A protein surface rich in alanine and glycine poses an awkward chemical problem. It offers few large side chains to grip, so a binder has to fit closely over low relief while accommodating exposed backbone and the charged groups nearby. The site studied here was such a surface, a largely helical patch on a YCII-related domain-containing protein from Vanrija, and the binder was a 65-residue minibinder.

Target sequence: MPLYLAYCPDKEGNFAGRMKERQAHVSASAAGKKAGTTLFGRAFVDDAHSHHATERQKTPEDQHDGMAGSVMIYRYPTIEACWARIRGDAYWVEGVWDRERVVVREIIGAEGDDALRLVMEK

Starting binder sequence: MSEREYYREKAREAAARILRRLGFDELADEVANGEYSPYYDDLVYTLIYRYLGPEEADKYAPYLF

Co-folded model of the target and the binder:
């Protein structure tokens, strides 16, 4: 079954929307991990919060770890199923992600890919 | 037809209607026909949750997982 990388950057300044929709997003991610169709999902950081930033600092307003988008690895029979999953996500529907910058690519699989996901009941 | 099969079929039908509205006609047919449904169970749940609401999705969740 094909694997897909989904790169989903947030709209600029959309942290409040991300926090508002987080529970629905996490719920869908948990269902996918249980079903084996979401292997991996993480927020990624903006440049100011990267380990290689020339100046890194945290203030009370920066306690969010600089979340700037999501990256997932999905397993679906087709790219259309992968897109349907993305378009069903709260972050897509509510405009947390910048829909114009979402990228989906089929990736080459390897043995042991299931080790990327949390242990889930089948 | 068991209760589990009945509610799984209803969930697939609801998700298929959503998929057609989104423009995924071929996928909607696969989902509606129950073809390889274990691989689409989270997709069915996710679409119902988002487009029909969490209460409707919770109605089907015991039968999808």
């Amino acid at each position: 079954m094909p694997l897909y990388l989904a790169y989903c950057p947030d709209k600029e300044g959309n942290f409040a929307g991300r926090m508002k929709e987080r529970q629905a997003h996490v719920s869908a991610s948990a269902a996918g991990k249980k079903a084996g169709t979401t292997l991996f999902g993480r927020a990624f950081v903006d440049d100011a919060h990267s380990h290689h930033a020339t100046e890194r600092q945290k203030t009370p307003e920066d306690q969010h770890d600089g979340m700037a988008g999501s990256v997932m690895i999905y397993r679906y029979p087709t790219i259309e199923a992968c897109w349907a999953r993305i378009r069903g996500d709260a972050y897509w529907v509510e405009g947390v992600w910048d829909r114009e910058r979402v990228v989906v690519r089929e990736i080459i699989g390897a043995e042991g890919d299931d080790a990327l996901r949390l242990v889930m009941e089948k | 037809m068991s209760e589990r099969e009945y509610y799984r079929e209803k969930a697939r039908e609801a998700a298929a209607r959503i998929l057609r509205r989104l423009g995924f006609d071929e996928l909607a047919d696969e989902v509606a026909n129950g073809e390889y449904s274990p691989y689409y169970d989270d997709l069915v749940y996710t679409l119902i949750y988002r487009y029909l609401g969490p209460e409707e999705a919770d109605k089907y969740a015991p039968y999808l997982f």

All structures and changes in binding were computed, and none was checked by measurement. Each variant was built on the best design so far and compared with it. Mutations always refer to the binder.

## Variant 1: F24L+E55D

Predicted binding after F24L+E55D was far worse than that of the starting design. Binder F24, in a loop, had rested against target E80, W83, A84 and R87, whereas E55, in the fourth helix, had no consistent partner on the target. The variant could not be placed with confidence. Losing the broad aromatic ring was the likelier cause, but the two mutations were not separated.

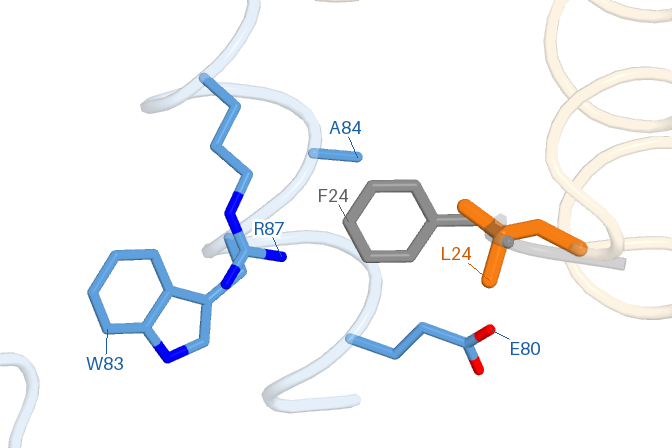
F24L is shown with target E80, W83, A84 and R87, with the old side chain in gray, the new one in orange and target residues in blue. Each close-up shows one of several predicted models, with close polar atoms joined by dashes; the description keeps to bonds found in a majority of the models.

## Variant 2: D42H

With D42H, predicted affinity diminished. Binder D42, in the third helix, had lain against target A31, G32 and A35 and hydrogen-bonded to T37 and Y76. Histidine gave no reliable binding arrangement. A larger, mostly neutral ring was probably a poor substitute for a compact carboxylate able to accept hydrogen bonds from both hydroxyls.

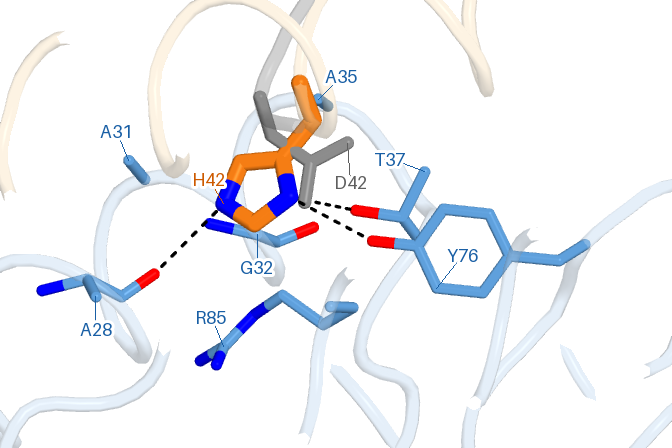
D42H is shown with target A31, G32, A35, T37, Y76 and R85.

## Variant 3: L27E

Modelled binding moved sharply downward after L27E. Binder L27, in the second helix, had covered target A81, and with glutamate the binder's position became uncertain. A carboxylate is ill suited to covering a methyl group, and nearby target E80 may also have repelled it.

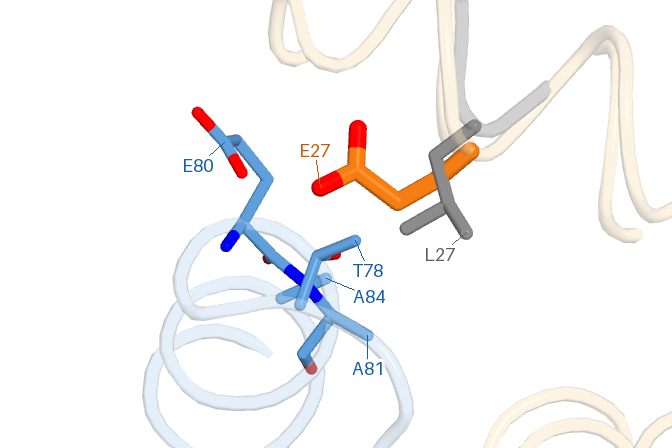
L27E is shown near target E80, A81 and A84, with the variant laid onto the earlier design's pose.

## Variant 4: R50H+F65E

After R50H+F65E, the expected affinity was lower. Binder R50, in the third helix, had lain across target G88, A90 and V93 and formed a salt bridge with E94. The binder's terminal F65 had touched target A31 and K34. No dependable complex emerged, and either mutation, or both, could have been responsible.

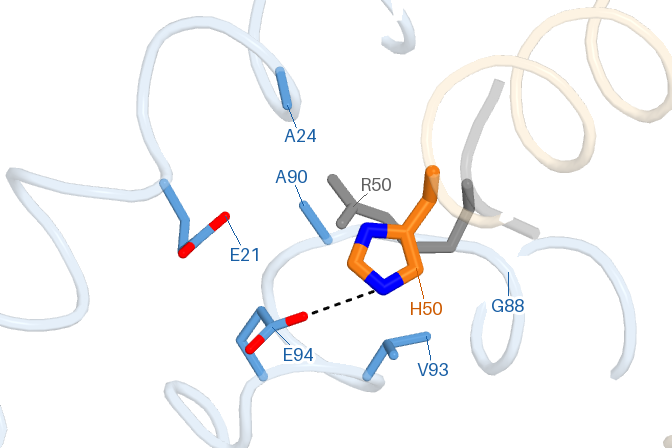
R50H is shown with target G88, A90, V93 and E94.

## Variant 5: R50S

R50S was predicted to make the binder bind the target far better. Serine gave up arginine's packing and its salt bridge to target E94, and instead hydrogen-bonded to the backbone of target G88. Glycine leaves the backbone accessible, and a short hydroxyl side chain probably fitted there more easily than a long, flexible one. An exposed salt bridge can be worth little, since water competes for both charges. R50S was carried forward.

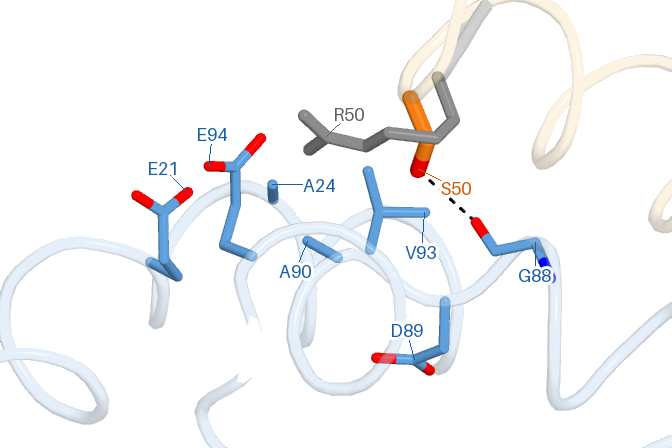
R50S is shown with target G88, A90, V93 and E94.

## Variant 6: L27I

For L27I, computed binding was essentially unchanged. Isoleucine kept the contact with target A81 and also reached E80, while binder F24 lost its own contact with E80. A nonpolar side chain of the same size apparently served equally well. With no gain, leucine stayed.

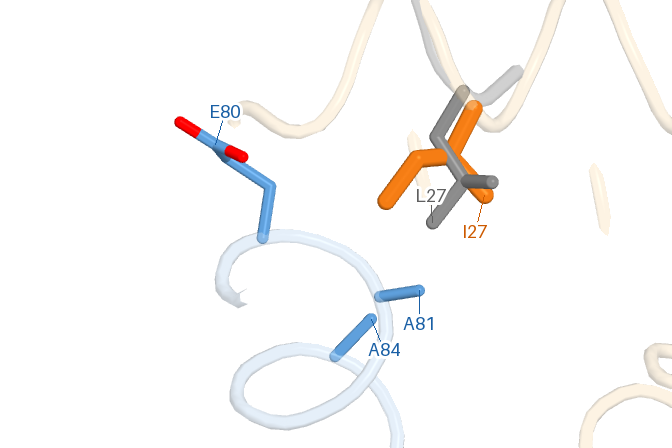
L27I is shown with target E80, A81 and A84.

## Variant 7: Y40F

Predicted binding after Y40F was much worse than that of the best design so far. Binder Y40, in the third helix, had leaned on target P77. With phenylalanine the binder adopted a different pose, in which the ring met target F44. Only a hydroxyl had been removed, and no hydrogen bond from it to the target had been seen, so the contacts did not explain so large an effect.

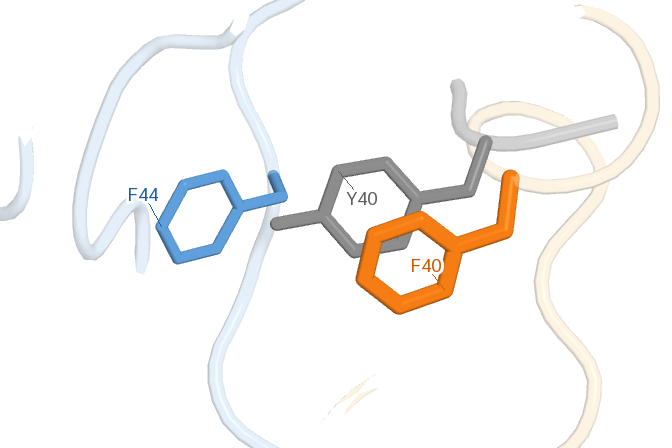
Y40F is shown with target F44, with the old binder laid onto the new pose.

## Variant 8: L22Y

L22Y reduced the predicted affinity. Binder L22, in the first helix, had both pressed against target R87 and shared a backbone hydrogen bond with it. Tyrosine only grazed that residue. Arginine has a nonpolar stem that leucine can lie along, and the longer, rigid ring probably could not take up the same position.

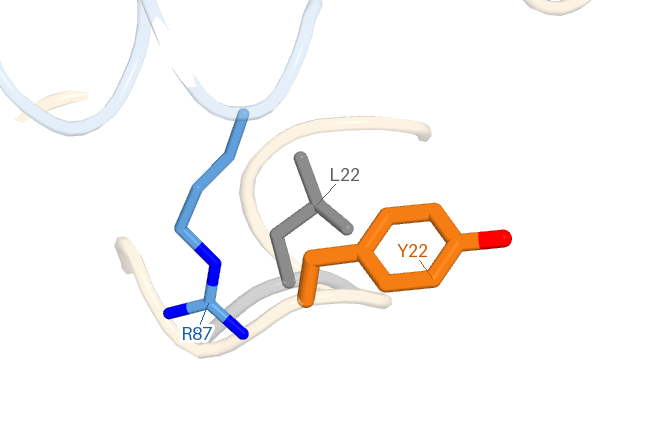
L22Y is shown with target R87.

## Variant 9: L43M+Y49Q

Modelled binding moved upward after L43M+Y49Q, both in the third helix. Methionine kept leucine's contacts with target A84 and R85. Binder Y49 had touched target A24 and S27, whereas glutamine touched only A24, and binder S50 gained a contact with target V93. More flexible side chains may have let the helix settle closer, although neither mutation could be credited alone. Both were carried forward.

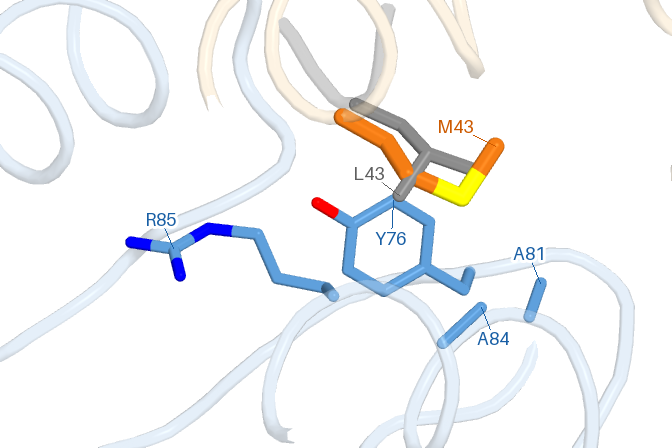
L43M is shown with target Y76, A81, A84 and R85.

## Variant 10: L22V

After L22V, the computed affinity was lower. Valine preserved the backbone hydrogen bond with target R87 but no longer packed against it. Together with the tyrosine result, this suggested that the hydrogen bond alone was not enough, and that the side chain needed leucine's reach and shape.

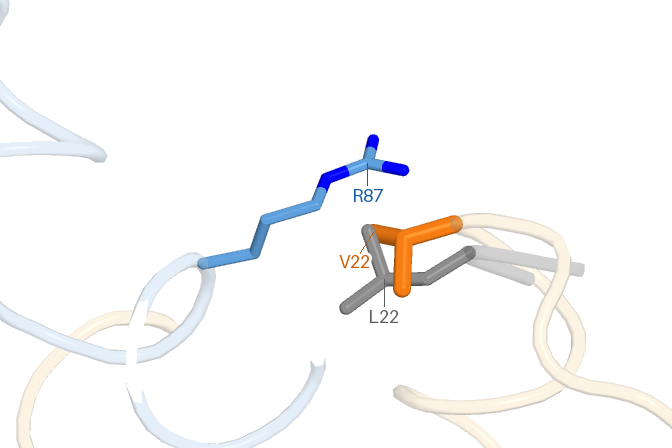
L22V is shown with target R87.

## Variant 11: F65I

F65I was predicted to make the binder bind better. At the binder's C-terminus, phenylalanine had touched target A31 and K34, while isoleucine touched only A31. The smaller hydrophobic group may have sat more comfortably on the alanine, but the contacts themselves offered no clear reason for the gain. F65I was carried forward.

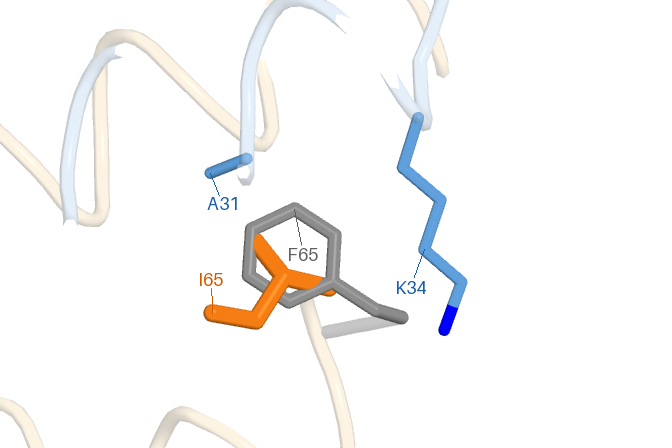
F65I is shown with target A31 and K34.

## Variant 12: T46W

For T46W, computed binding was greatly weakened. Binder T46, in the third helix, had nestled among target A28, R85 and G88, whereas tryptophan lay against S27 and A28. Binder D42 lost its packing on target A31 and G32, and binder Y45 lost a hydrogen bond to target S27. New contacts from binder M43 to target A81 and binder S50 to target G88 did not compensate. The bulky indole probably levered the helix out of its close fit.

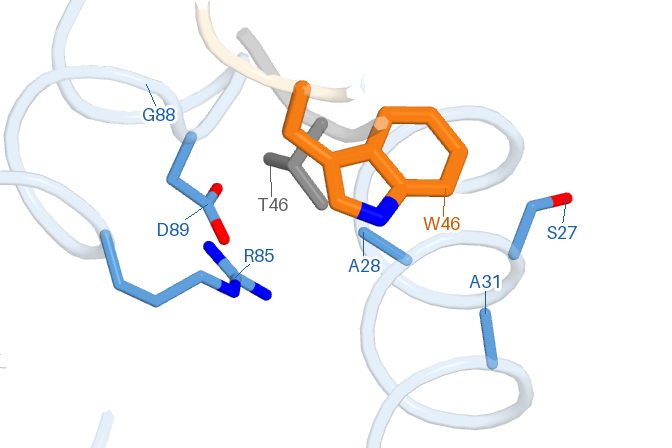
T46W is shown with target S27, A28, A31, R85, G88 and D89.

## Variant 13: Y51F+I65V

Predicted binding after Y51F+I65V fell far below that of the best design so far. Binder Y51, in the third helix, had hydrogen-bonded to the backbone of target R87 and touched V93, while binder I65 had covered target A31. The variant had no trustworthy pose. Phenylalanine lacks the hydroxyl for that hydrogen bond, a plausible cause, though shortening residue 65 may have contributed.

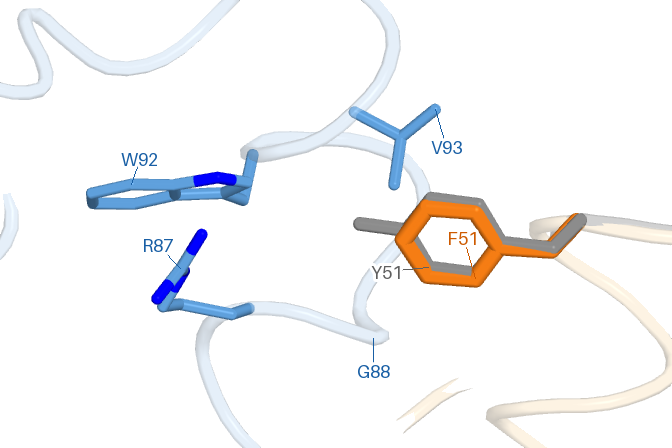
Y51F is shown near target R87, G88, W92 and V93, with the variant laid onto the earlier design's pose.

## Variant 14: F24Q

With F24Q, predicted affinity dropped steeply. The phenyl ring had spanned target E80, W83, A84 and R87, and glutamine left the complex poorly defined. This time position 24 changed alone, which showed its importance to the prediction. A broad nonpolar face probably suited the tryptophan, the alanine and the stems of the charged residues better than an amide did, consistent with the earlier loss in the leucine variant.

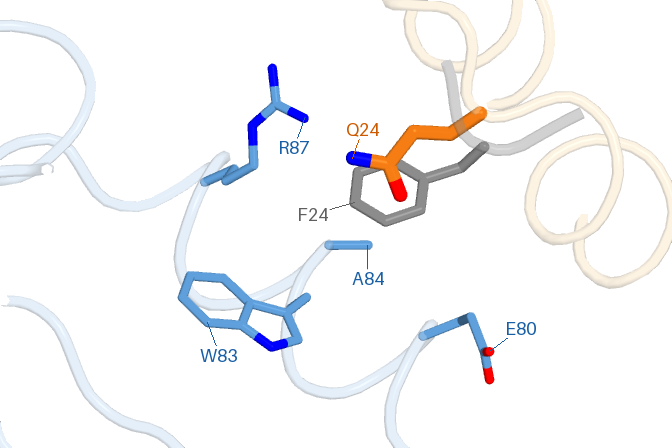
F24Q is shown near target E80, W83, A84 and R87, with the variant laid onto the earlier design's pose.

## Variant 15: D42R+T46A

Modelled binding moved a long way downward after D42R+T46A. By this stage binder D42 formed a salt bridge with target R85, besides its hydrogen bonds to T37 and Y76 and its packing on A31 and G32. Arginine reversed that charge and added bulk, while alanine trimmed the side chain that had met target A28, R85 and G88. No convincing pose remained. Repulsion from R85 was plausible, but the loss could not be divided between the mutations.

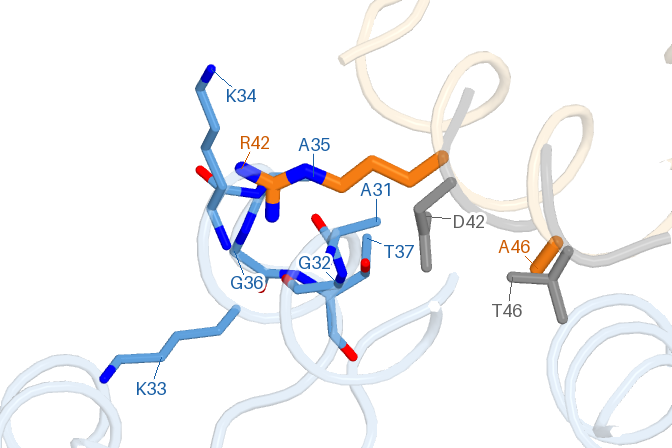
D42R+T46A is shown near target A31, G32, K34, A35 and T37, with the variant laid onto the earlier design's pose.

## Variant 16: Y39K

After Y39K, the expected affinity was much lower. Binder Y39, in the third helix, had rested on target M1 and T37, and lysine kept only M1. Further along, binder M43 lost target A84 and R85, and binder Y45 lost its hydrogen bond to target S27. The ring may therefore have steadied the whole helix in a way that a flexible, charged chain could not.

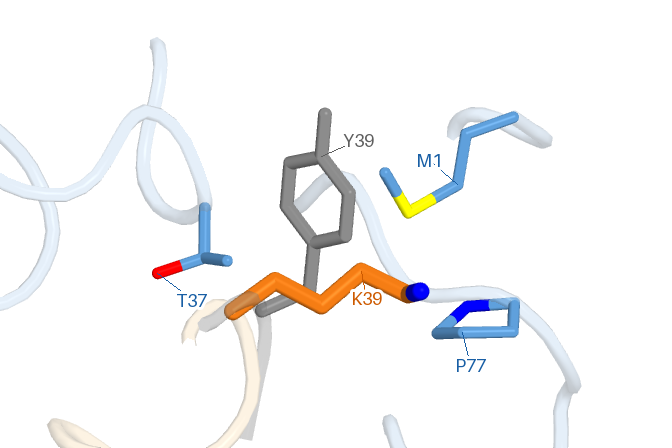
Y39K is shown with target M1, T37 and P77.

## Variant 17: Y40H

Y40H was predicted to make the binder bind far worse. Tyrosine had by now been contacting both target P77 and A81, while histidine touched Y76 and P77. Aromatic rings often stack well on proline, but both histidine and phenylalanine had fared badly here. Tyrosine's full length and polar tip may have mattered together, though the contacts did not establish why.

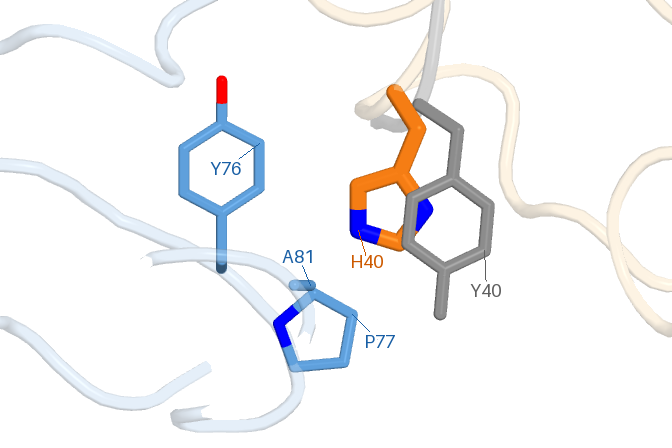
Y40H is shown with target Y76, P77 and A81.

## Variant 18: L22F+I65D

For L22F+I65D, computed binding was severely weakened. Binder L22 had packed and hydrogen-bonded against target R87, and binder I65 had covered target A31, but the variant could not be positioned reliably. Both mutations were suspect: one put a ring where tyrosine had already fared poorly, and the other put a charge where a nonpolar contact had been.

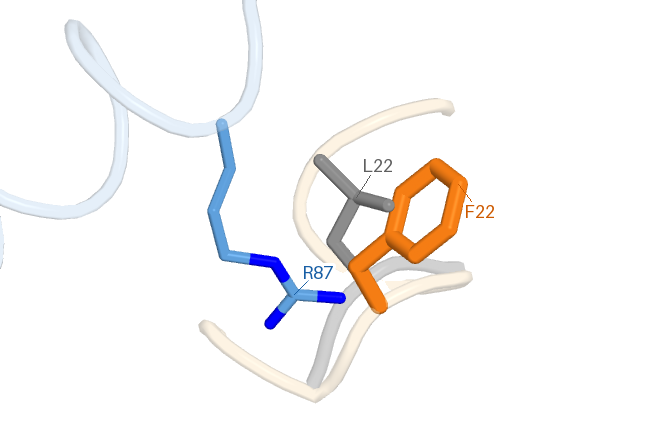
L22F is shown near target R87, with the variant laid onto the earlier design's pose.

## Variant 19: L27A

Predicted binding after L27A was far worse than that of the best design so far. Alanine lost the packing on target A81, although a backbone hydrogen bond to target E80 appeared. Binder E26 came close to the like charge of E80, and binder L22 lost its hydrogen bond to target R87. Leucine, like isoleucine, may have acted as a hydrophobic spacer that held this region in register.

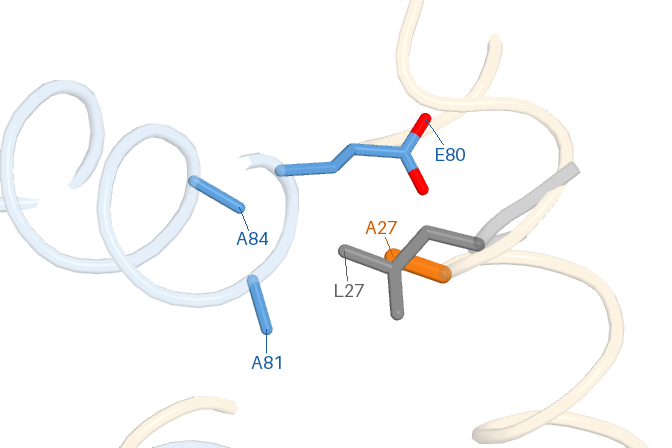
L27A is shown with target E80, A81 and A84.

## What the target asked of a binder

The best design overall carried L43M+Y49Q+R50S+F65I. It was predicted to bind far better than the starting design, and its interface was modelled with confidence.

Final binder sequence: MSEREYYREKAREAAARILRRLGFDELADEVANGEYSPYYDDMVYTLIQSYLGPEEADKYAPYLI

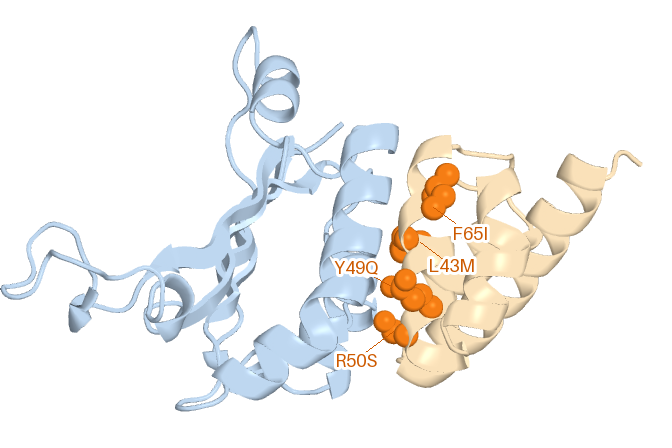
The whole final complex is shown with the target in pale blue, the binder in pale orange and the side chains that differ from the start as orange spheres.

The predictions favored a third binder helix lying close against the target. Along it, they favored tyrosine at 39 over target M1 and T37, and tyrosine at 40 over P77 and A81. Position 42 did best with aspartate, facing target T37, Y76 and R85, and position 46 with compact threonine among A28, R85 and G88. Serine at 50, bonded to the backbone of target G88, gave the largest single predicted gain. Methionine at 43 and glutamine at 49 were supported only as a pair. Binder Y51 and Y45 supplied hydrogen bonds to the target's R87 backbone and S27 respectively, although Y51 was never changed alone and Y45 was never changed at all.

Around that helix, the predictions favored well-fitted hydrophobic side chains: leucine at 22 along target R87, phenylalanine at 24 across E80, W83, A84 and R87, leucine or isoleucine at 27 on A81, and isoleucine at 65 on A31. They disfavored great bulk at 46, polar or charged replacements at 24, 27 and 39, shorter side chains at 22 and 27, and even seemingly mild changes to the tyrosine at 40. On this surface, a close fit appeared to count for more than a long side chain with many contacts.